Nanobody substitutions against an Acinetobacter YbjN domain-containing protein

The target was a YbjN domain-containing protein from Acinetobacter, or possibly one domain of it: MLYDEQQVNLTALVNVLKNAFFNVSDIEEDRFRVIVDEFPIFIKFDTEKKRIQLSSLDRVKEHTPSLYLELLEAVNTSNRSLINVHSSVEMYEGFIFLHVEQDISYSKGLIIEQFVELLRLFDKITVAVYRSYIEPVINKN

The starting nanobody, numbered sequentially rather than by an antibody scheme, was: QVQLQESGGGLVQAGGSLRLSCAASGSNANAPSMGWYRQAPGKQREFVAISGRFGLDYAGSVKGRFTISRDNAKNTVYLQMNSLEPEDTAVYYCNVGNGRIEYWGQGTQVTVSA

Predicted structure:
Amino acid sequence: MLYDEQQVNLTALVNVLKNAFFNVSDIEEDRFRVIVDEFPIFIKFDTEKKRIQLSSLDRVKEHTPSLYLELLEAVNTSNRSLINVHSSVEMYEGFIFLHVEQDISYSKGLIIEQFVELLRLFDKITVAVYRSYIEPVINKN
Amino acid sequence: QVQLQESGGGLVQAGGSLRLSCAASGSNANAPSMGWYRQAPGKQREFVAISGRFGLDYAGSVKGRFTISRDNAKNTVYLQMNSLEPEDTAVYYCNVGNGRIEYWGQGTQVTVSA
């Protein structure tokens, strides 16, 4: 199903995902949360740039300066290998978090089945980034 | 809005066991991260255990003695505490969140006597 640009809005995507049997919650003016394989993915609209951002933010480990430096290097390596996805680490309240994000343009419309498949793929990529780049660093420390 | 209800704290002799529970209710019933922290008098709050997207993790001081588990049907996280020592005495806090918005319980007192 192709939605043109004017048909793509927060309410429309919430309804699409509910009809596909996703658990959708925390609906705000420009964002909501969807559960994929038991864990949340956050969806945010940028209506000026006609983009939908997918993101995840997951706690990894308690912060130490040496571990944080190694993880910065790991995500830099991950980003050189990833296609259409960006990862970063950030510190929040004494813990290191893995942040993964992807932008999807709808400026010329959106194919709904493709959007749902990208959402599922994003979850798998998030796990793959952790397993391939983060976990090896965590395990040697 | 998430409401957290902790239970299972109390007084126990060294070498004993306690099981803490924290039930989460509200709009974040499928919480991505559920965990436990503790704060002893006059000390900073410290990490104890967490269950998240990438599995389980423990503070070094409790590894092998404490076990975190969760029941997703009840949105409840548990902390099984074995071989308790006096230095485990603290207020134990449940933490539920997604890294950007985190919720904390009011805490449950655990006291381990010699």
């Amino acid at each position: 199903m192709l939605y043109d640009e004017q048909q793509v809005n927060l309410t429309a995507l919430v309804n699409v995902l509910k009809n596909a049997f996703f658990n959708v919650s925390d609906i705000e003016e420009d964002r909501f949360r969807v559960i994929v394989d038991e864990f949340p993915i956050f969806i945010k609209f940028d209506t000026e740039k006609k983009r939908i951002q997918l993101s995840s933010l997951d706690r990894v480990k308690e912060h130490t300066p040496s571990l944080y430096l190694e993880l910065l290097e790991a995500v830099n390596t991950s980003n050189r290998s990833l296609i259409n996805v960006h990862s970063s680490v950030e510190m929040y309240e004494g813990f290191i978090f893995l942040h993964v994000e992807q932008d999807i343009s709808y400026s010329k419309g959106l194919i709904i089945e493709q959007f749902v498949e990208l959402l599922r793929l994003f979850d798998k990529i998030t796990v793959a980034v952790y397993r391939s780049y983060i976990e090896p660093v965590i395990n040697k420390n | 809005q998430v409401q957290l209800q902790e239970s299972g704290g109390g007084l126990v002799q060294a070498g004993g066991s306690l099981r803490l529970s924290c039930a989460a209710s509200g709009s974040n019933a499928n919480a991505p991260s559920m965990g436990w922290y503790r704060q002893a008098p006059g000390k900073q709050r410290e990490f104890v255990a967490i269950s998240g997207r990438f599995g389980l993790d423990y503070a070094g001081s409790v590894k092998g003695r404490f076990t975190i588990s969760r029941d997703n049907a009840k949105n409840t996280v548990y902390l099984q505490m074995n071989s308790l020592e006096p230095e485990d005495t603290a207020v134990y806090y449940c933490n539920v969140g997604n890294g950007r918005i985190e919720y904390w319980g009011q805490g449950t007192q655990v006291t381990v006597s010699a």

Nothing here was measured, and all structures and binding effects are computed predictions.

The starting design served as the template, the best design so far, on which each mutant was built. S27T changed a CDR1 serine that grazed the target's S25, D26 and R33. Predicted binding by this mutant resembled that of the template. The threonine brushed only target D26, to which binder N28 gained a hydrogen bond. This marginal site seemed to tolerate an extra methyl group, and the template was unchanged.

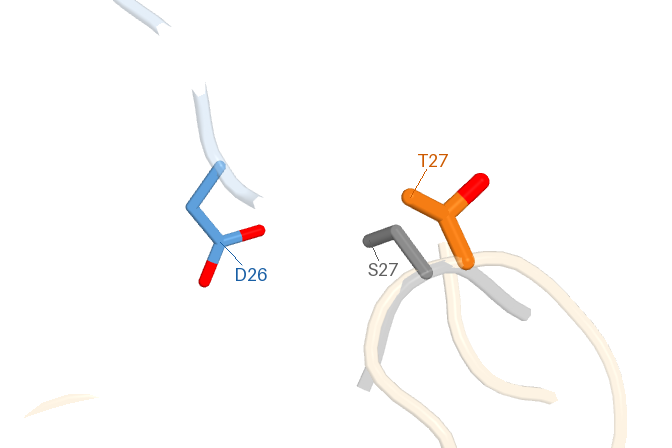
S27T near target D26, with the old side chain gray, the new one orange and target residues blue. Here and below, any dashes link polar atoms that lie close in one sampled model; only those that persist from model to model count as bonds in the text.

R53W/R100S/E102G replaced three charged residues. In CDR2, R53 had lain against target F39 and D58, hydrogen-bonded to the P40 backbone and formed salt bridges with D58 and D123. In CDR3, R100 had rested on target L57, and E102 had sat near the like-charged target E93. The combination probably impaired binding and was dropped. No reliable complex was predicted. Losing the R53 salt bridges was a plausible cause, though the three substitutions could not be separated.

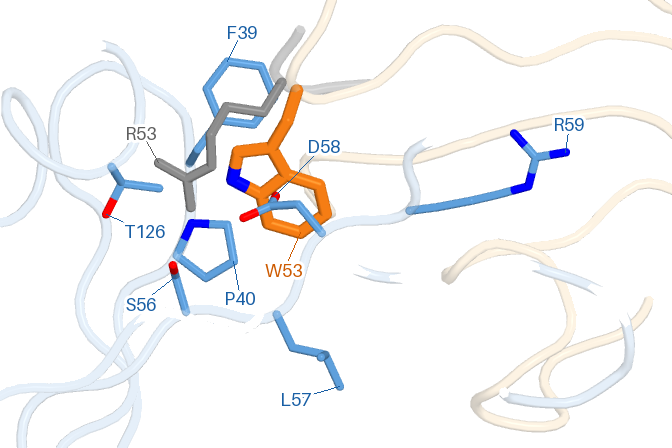
R53W, overlaid on the earlier pose, with target F39, P40, D58 and their neighbors.

R53F changed only the arginine that bridged target D58 and D123. Placed in the template, it shifted predicted binding unfavorably, and the binder could not be docked with confidence. Phenylalanine might stack with target F39, but it can neither pair with carboxylates nor donate a hydrogen bond to the P40 backbone. The site appeared to need more than hydrophobic bulk.

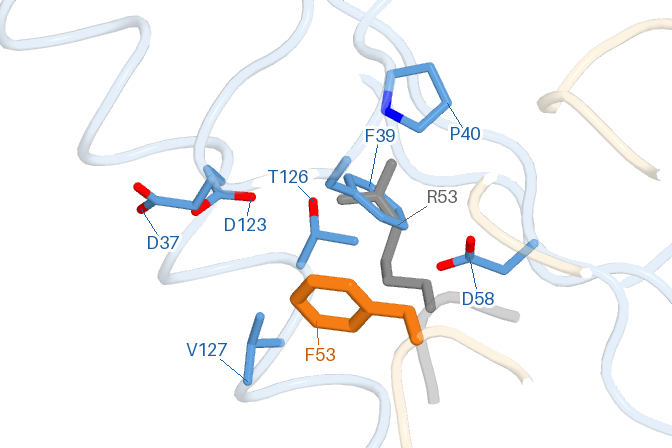
R53F with target F39, P40, D58, D123 and nearby residues.

G52M/R53H/E102I altered the same arginine, the adjacent glycine that skimmed target F39, and the glutamate near target E93. This mutant was expected to bind less readily than the template, and its position on the target was uncertain. Histidine is shorter than arginine and mostly uncharged at neutral pH, so it probably could not sustain the salt bridges. The other substitutions may also have contributed.

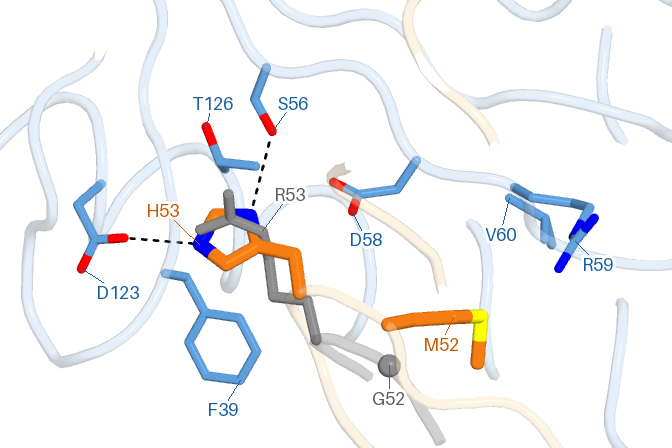
R53H and G52M with target F39, D58, V60 and D123, among others.

D57E lengthened a CDR2 residue that formed a salt bridge with target K61. Modelled binding was about level with that of the template, which was retained. The glutamate kept the bridge, and binder N28 picked up a hydrogen bond to target D26. A flexible lysine can presumably meet an acid of either length.

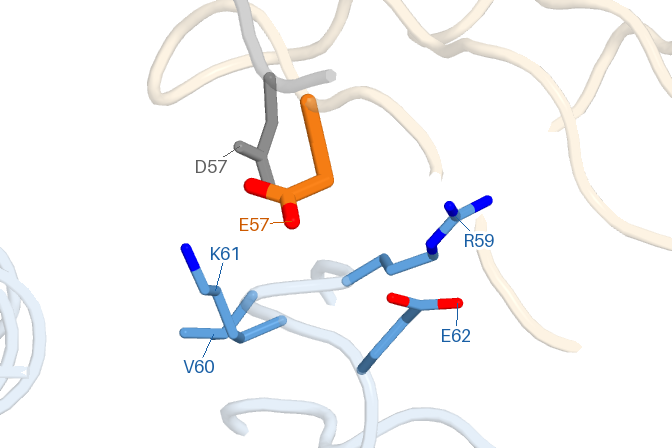
D57E beside target R59, V60, K61 and E62.

A29S/G99Y/E102Q combined one CDR1 and two CDR3 substitutions. A29 had made no consistent contact, G99 had lightly touched target L57, Y92 and F97, and E102 had faced target E93. The combination was predicted to improve binding greatly, and it became the template. Y99 lay against target F42 and L57, Q102 met E93 and F95, and S29 brushed R33. Elsewhere, binder Y37 reached target E62, binder F54 reached V127, and binder R100 hydrogen-bonded to Y92. Covering a hydrophobic patch and removing a charge repulsion could both have helped, but this mutant did not apportion the credit.

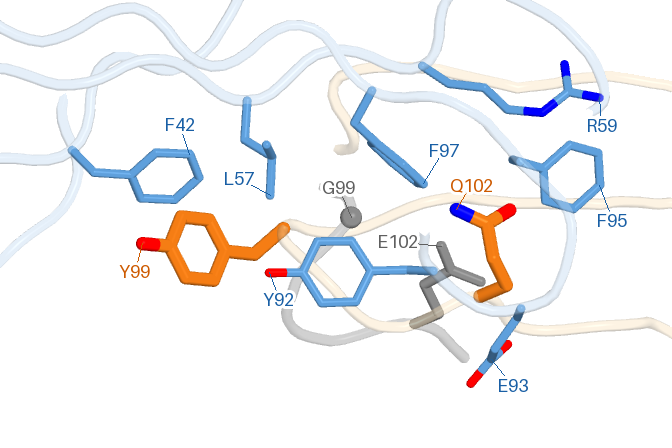
E102Q and G99Y with target F42, L57, E93, F95 and surrounding residues.

P32L replaced a CDR1 proline that rested against target P40. In the new template, it moved predicted binding in the unfavorable direction. The leucine only grazed target R33 and F39, and binder N30 traded its backbone hydrogen bond to R33 for one from its side chain. Leucine may have been too bulky to settle where the proline had been.

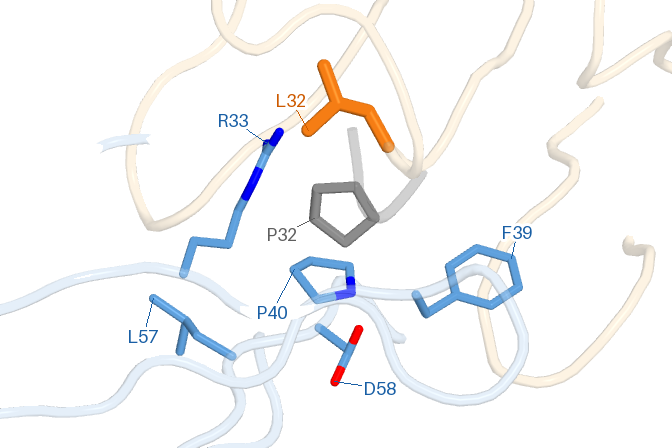
P32L with target R33, F39, P40, L57 and D58.

F54I changed a CDR2 phenylalanine that nestled among target D58, L98, T126, V127 and Y130, with a backbone hydrogen bond to R131. The mutant was expected to bind far less readily, and no dependable pose emerged. Isoleucine is also hydrophobic, but its shorter, branched side chain probably could not fill a pocket suited to a flat ring.

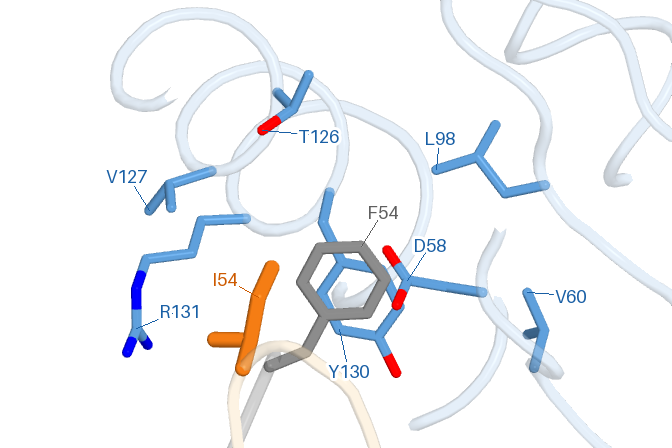
F54I with target L98, T126, V127, Y130 and their neighbors.

Y99R replaced the recently introduced tyrosine, which covered target F42 and L57. Computed binding trailed that of the template. The arginine kept F42 but not L57, binder I50 came away from target R59, and binder R100 lost its hydrogen bond to target Y92. This suggested that the nonpolar patch was better served by an aromatic ring than by a flexible, charged chain.

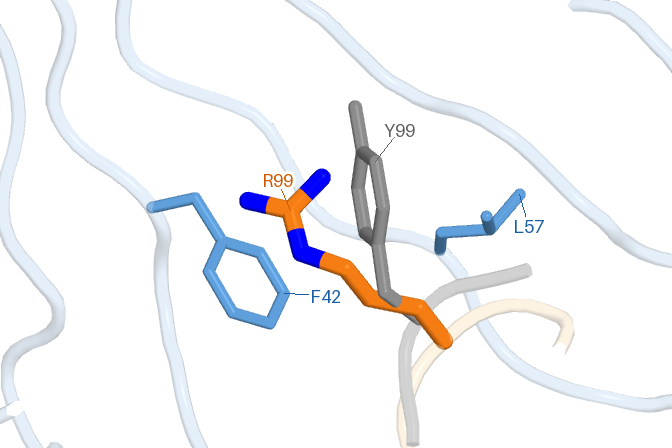
Y99R beside target F42 and L57.

N98S shortened a CDR3 residue that had no persistent contact with the target. It probably weakened binding and was not kept. The serine made no lasting contact either, but neighboring binder Y99 lost its hold on target L57. The asparagine may have supported the loop shape that positioned the tyrosine.

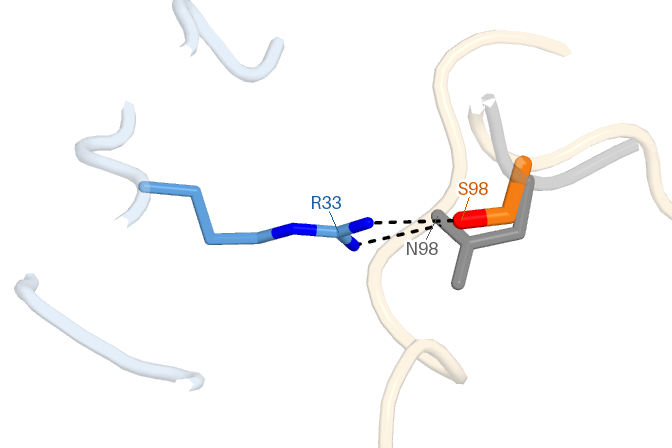
N98S near target R33.

R53F/F54Y/Y99K altered the arginine paired with target D58 and D123, the phenylalanine beside target L98 and Y130, and the tyrosine on target F42 and L57. Together they shifted predicted binding sharply for the worse, leaving no credible complex. R53F alone had been unfavorable in the earlier template, so the result said little about F54Y or Y99K individually.

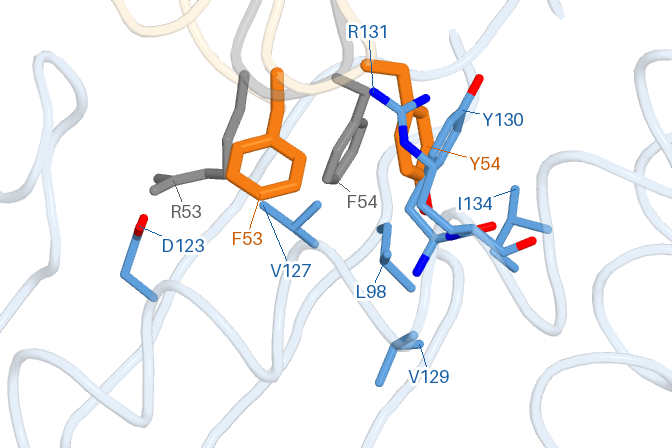
R53F and F54Y, overlaid on the earlier pose, with target residues including L98, D123, V127 and Y130.

F54W enlarged the ring that sat among target D58, L98, T126, V127 and Y130. The mutant was expected to bind less readily than the template. The tryptophan kept most of these neighbors but lost L98. Binder R53 also lost its hydrogen bond to the target P40 backbone and its contact with V127, and binder Y37 left target R59. The larger ring seemed to fit only by displacing other parts of the interface.

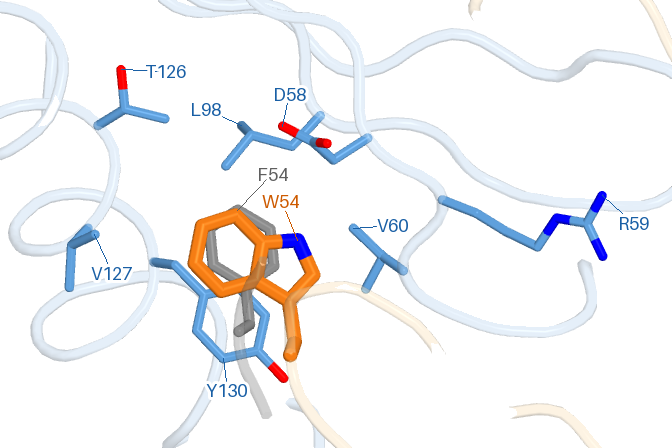
F54W with target D58, L98, T126, Y130 and nearby residues.

P32S put a small polar residue in place of the proline that lay against target P40. Predicted binding surpassed that of the template, and the substitution was carried forward. The serine lightly touched target F39, P40, F42, L57 and D58, while binder Q102 lost contact with target F95. These contacts did not readily explain the gain. Given the leucine result, a small side chain that also freed the backbone may have let the loop sit more comfortably.

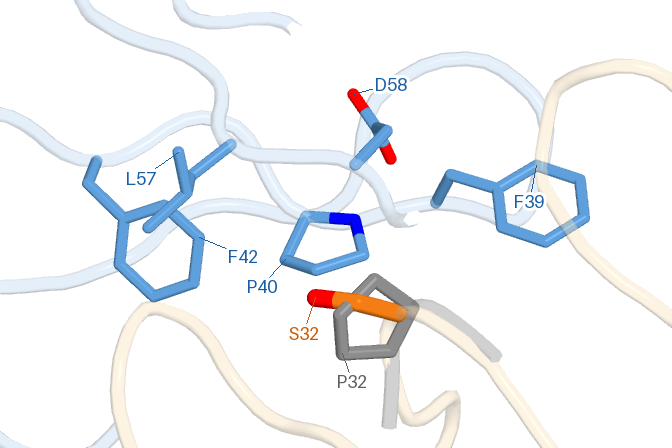
P32S with target F39, P40, F42, L57 and D58.

G52K/R53K/Y99N changed the glycine near target F39, the arginine bridging target D58 and D123, and the tyrosine on target F42 and L57. The combination probably impaired binding and was set aside. K52 hydrogen-bonded to the target V60 backbone. K53 kept the D123 salt bridge and hydrogen-bonded to target S56 and T126, but lost the D58 bridge and the bond to P40. N99 touched only F42, and binder F54 slipped off target L98 and T126. Gains at binder Y37 and Q102 apparently did not offset these losses, which could not be assigned to any one substitution.

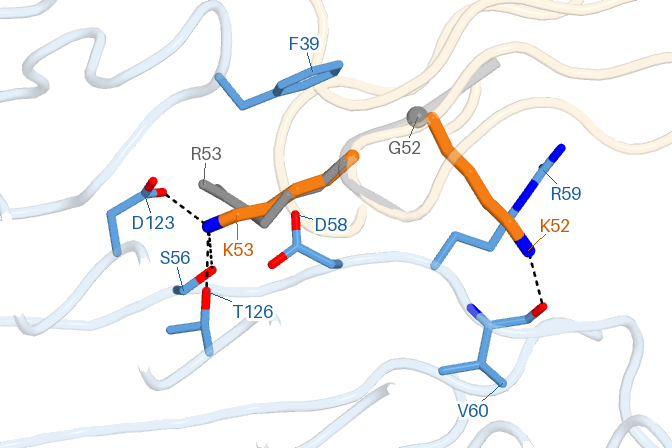
R53K and G52K with target residues including F39, S56, D58, V60 and D123.

G97R added a long, basic side chain at a CDR3 position with no regular target contact. It shifted predicted binding favorably, and the mutant became the template. The arginine formed a salt bridge with target E93 and lay against target F97. Binder Y99 extended to target S55 and S56, and binder F47 took over from Y37 on target F95, while binder R53 lost touch with target T126 and V127. Arginine probably suited this spot because it could pair with an acid while resting on an aromatic ring.

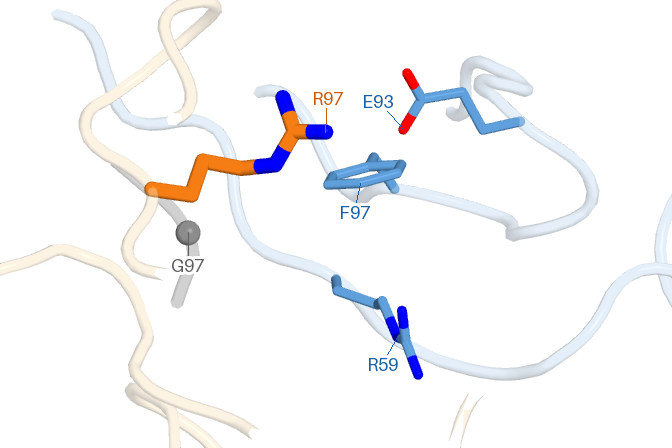
G97R with target R59, E93 and F97.

F54D put an acid in place of the ring held by target D58, L98, T126 and Y130. The mutant was expected to bind much less readily and could not be placed reliably on the target. Aspartate would leave the largely nonpolar pocket unfilled and bring a negative charge close to target D58, either of which could explain the loss.

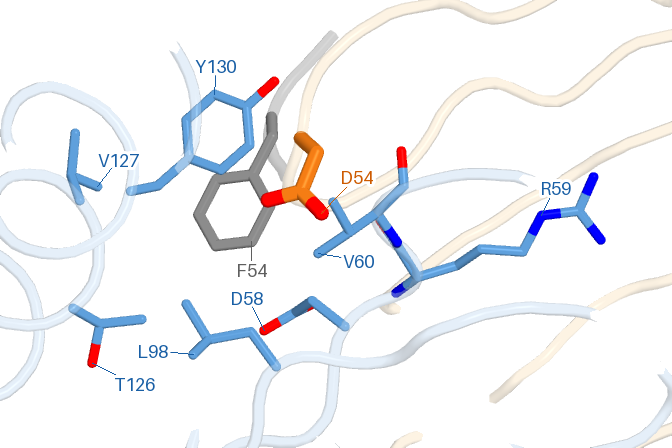
F54D, overlaid on the earlier pose, with target D58, L98, T126, Y130 and their neighbors.

R100N replaced a CDR3 arginine that rested on target L57 and by then formed a salt bridge with target E90. Predicted binding was similar to that of the template, which stayed as it was. The asparagine only grazed L57 and the bridge was gone, suggesting that this ion pair contributed little.

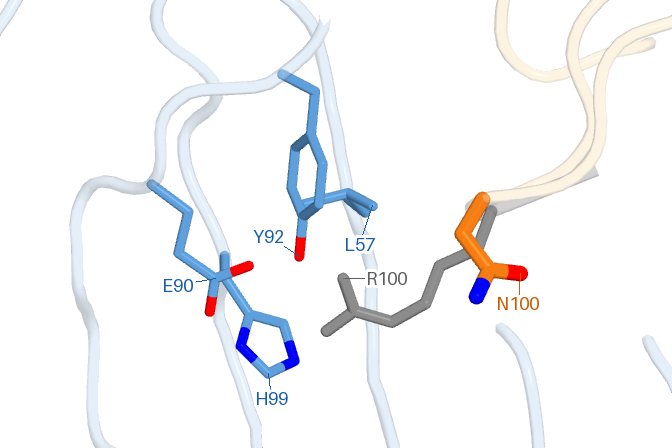
R100N with target L57, E90, Y92 and H99.

The best design overall carried A29S/P32S/G97R/G99Y/E102Q. It had a confidently modelled interface and was predicted to bind far better than the starting nanobody. Its sequence was: QVQLQESGGGLVQAGGSLRLSCAASGSNSNASSMGWYRQAPGKQREFVAISGRFGLDYAGSVKGRFTISRDNAKNTVYLQMNSLEPEDTAVYYCNVRNYRIQYWGQGTQVTVSA

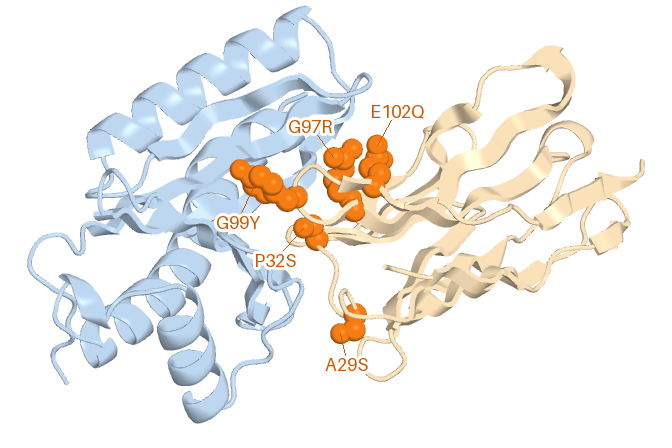
The final complex, with the target pale blue, the binder pale orange and side chains that differ from the start as orange spheres.

The predictions favored a binder anchored by R53 and F54 in CDR2. Position 53 called for arginine, which engaged target D58, D123 and the P40 backbone at once, and every mutant lacking it fared worse. Position 54 called for phenylalanine in the pocket around target L98, T126 and Y130, where branched, acidic and larger side chains were all disfavored. In CDR3, the models preferred tyrosine at 99 over target F42 and L57, with N98 kept beside it, and arginine at 97 against target E93 and F97. Neutral glutamine at 102 fitted with avoiding an acid near target E93, although it was never tested alone. In CDR1, position 32 did best with a small serine, and leucine was best avoided. There appeared to be more freedom at 27, at 100 and at 57, where either acid paired with target K61.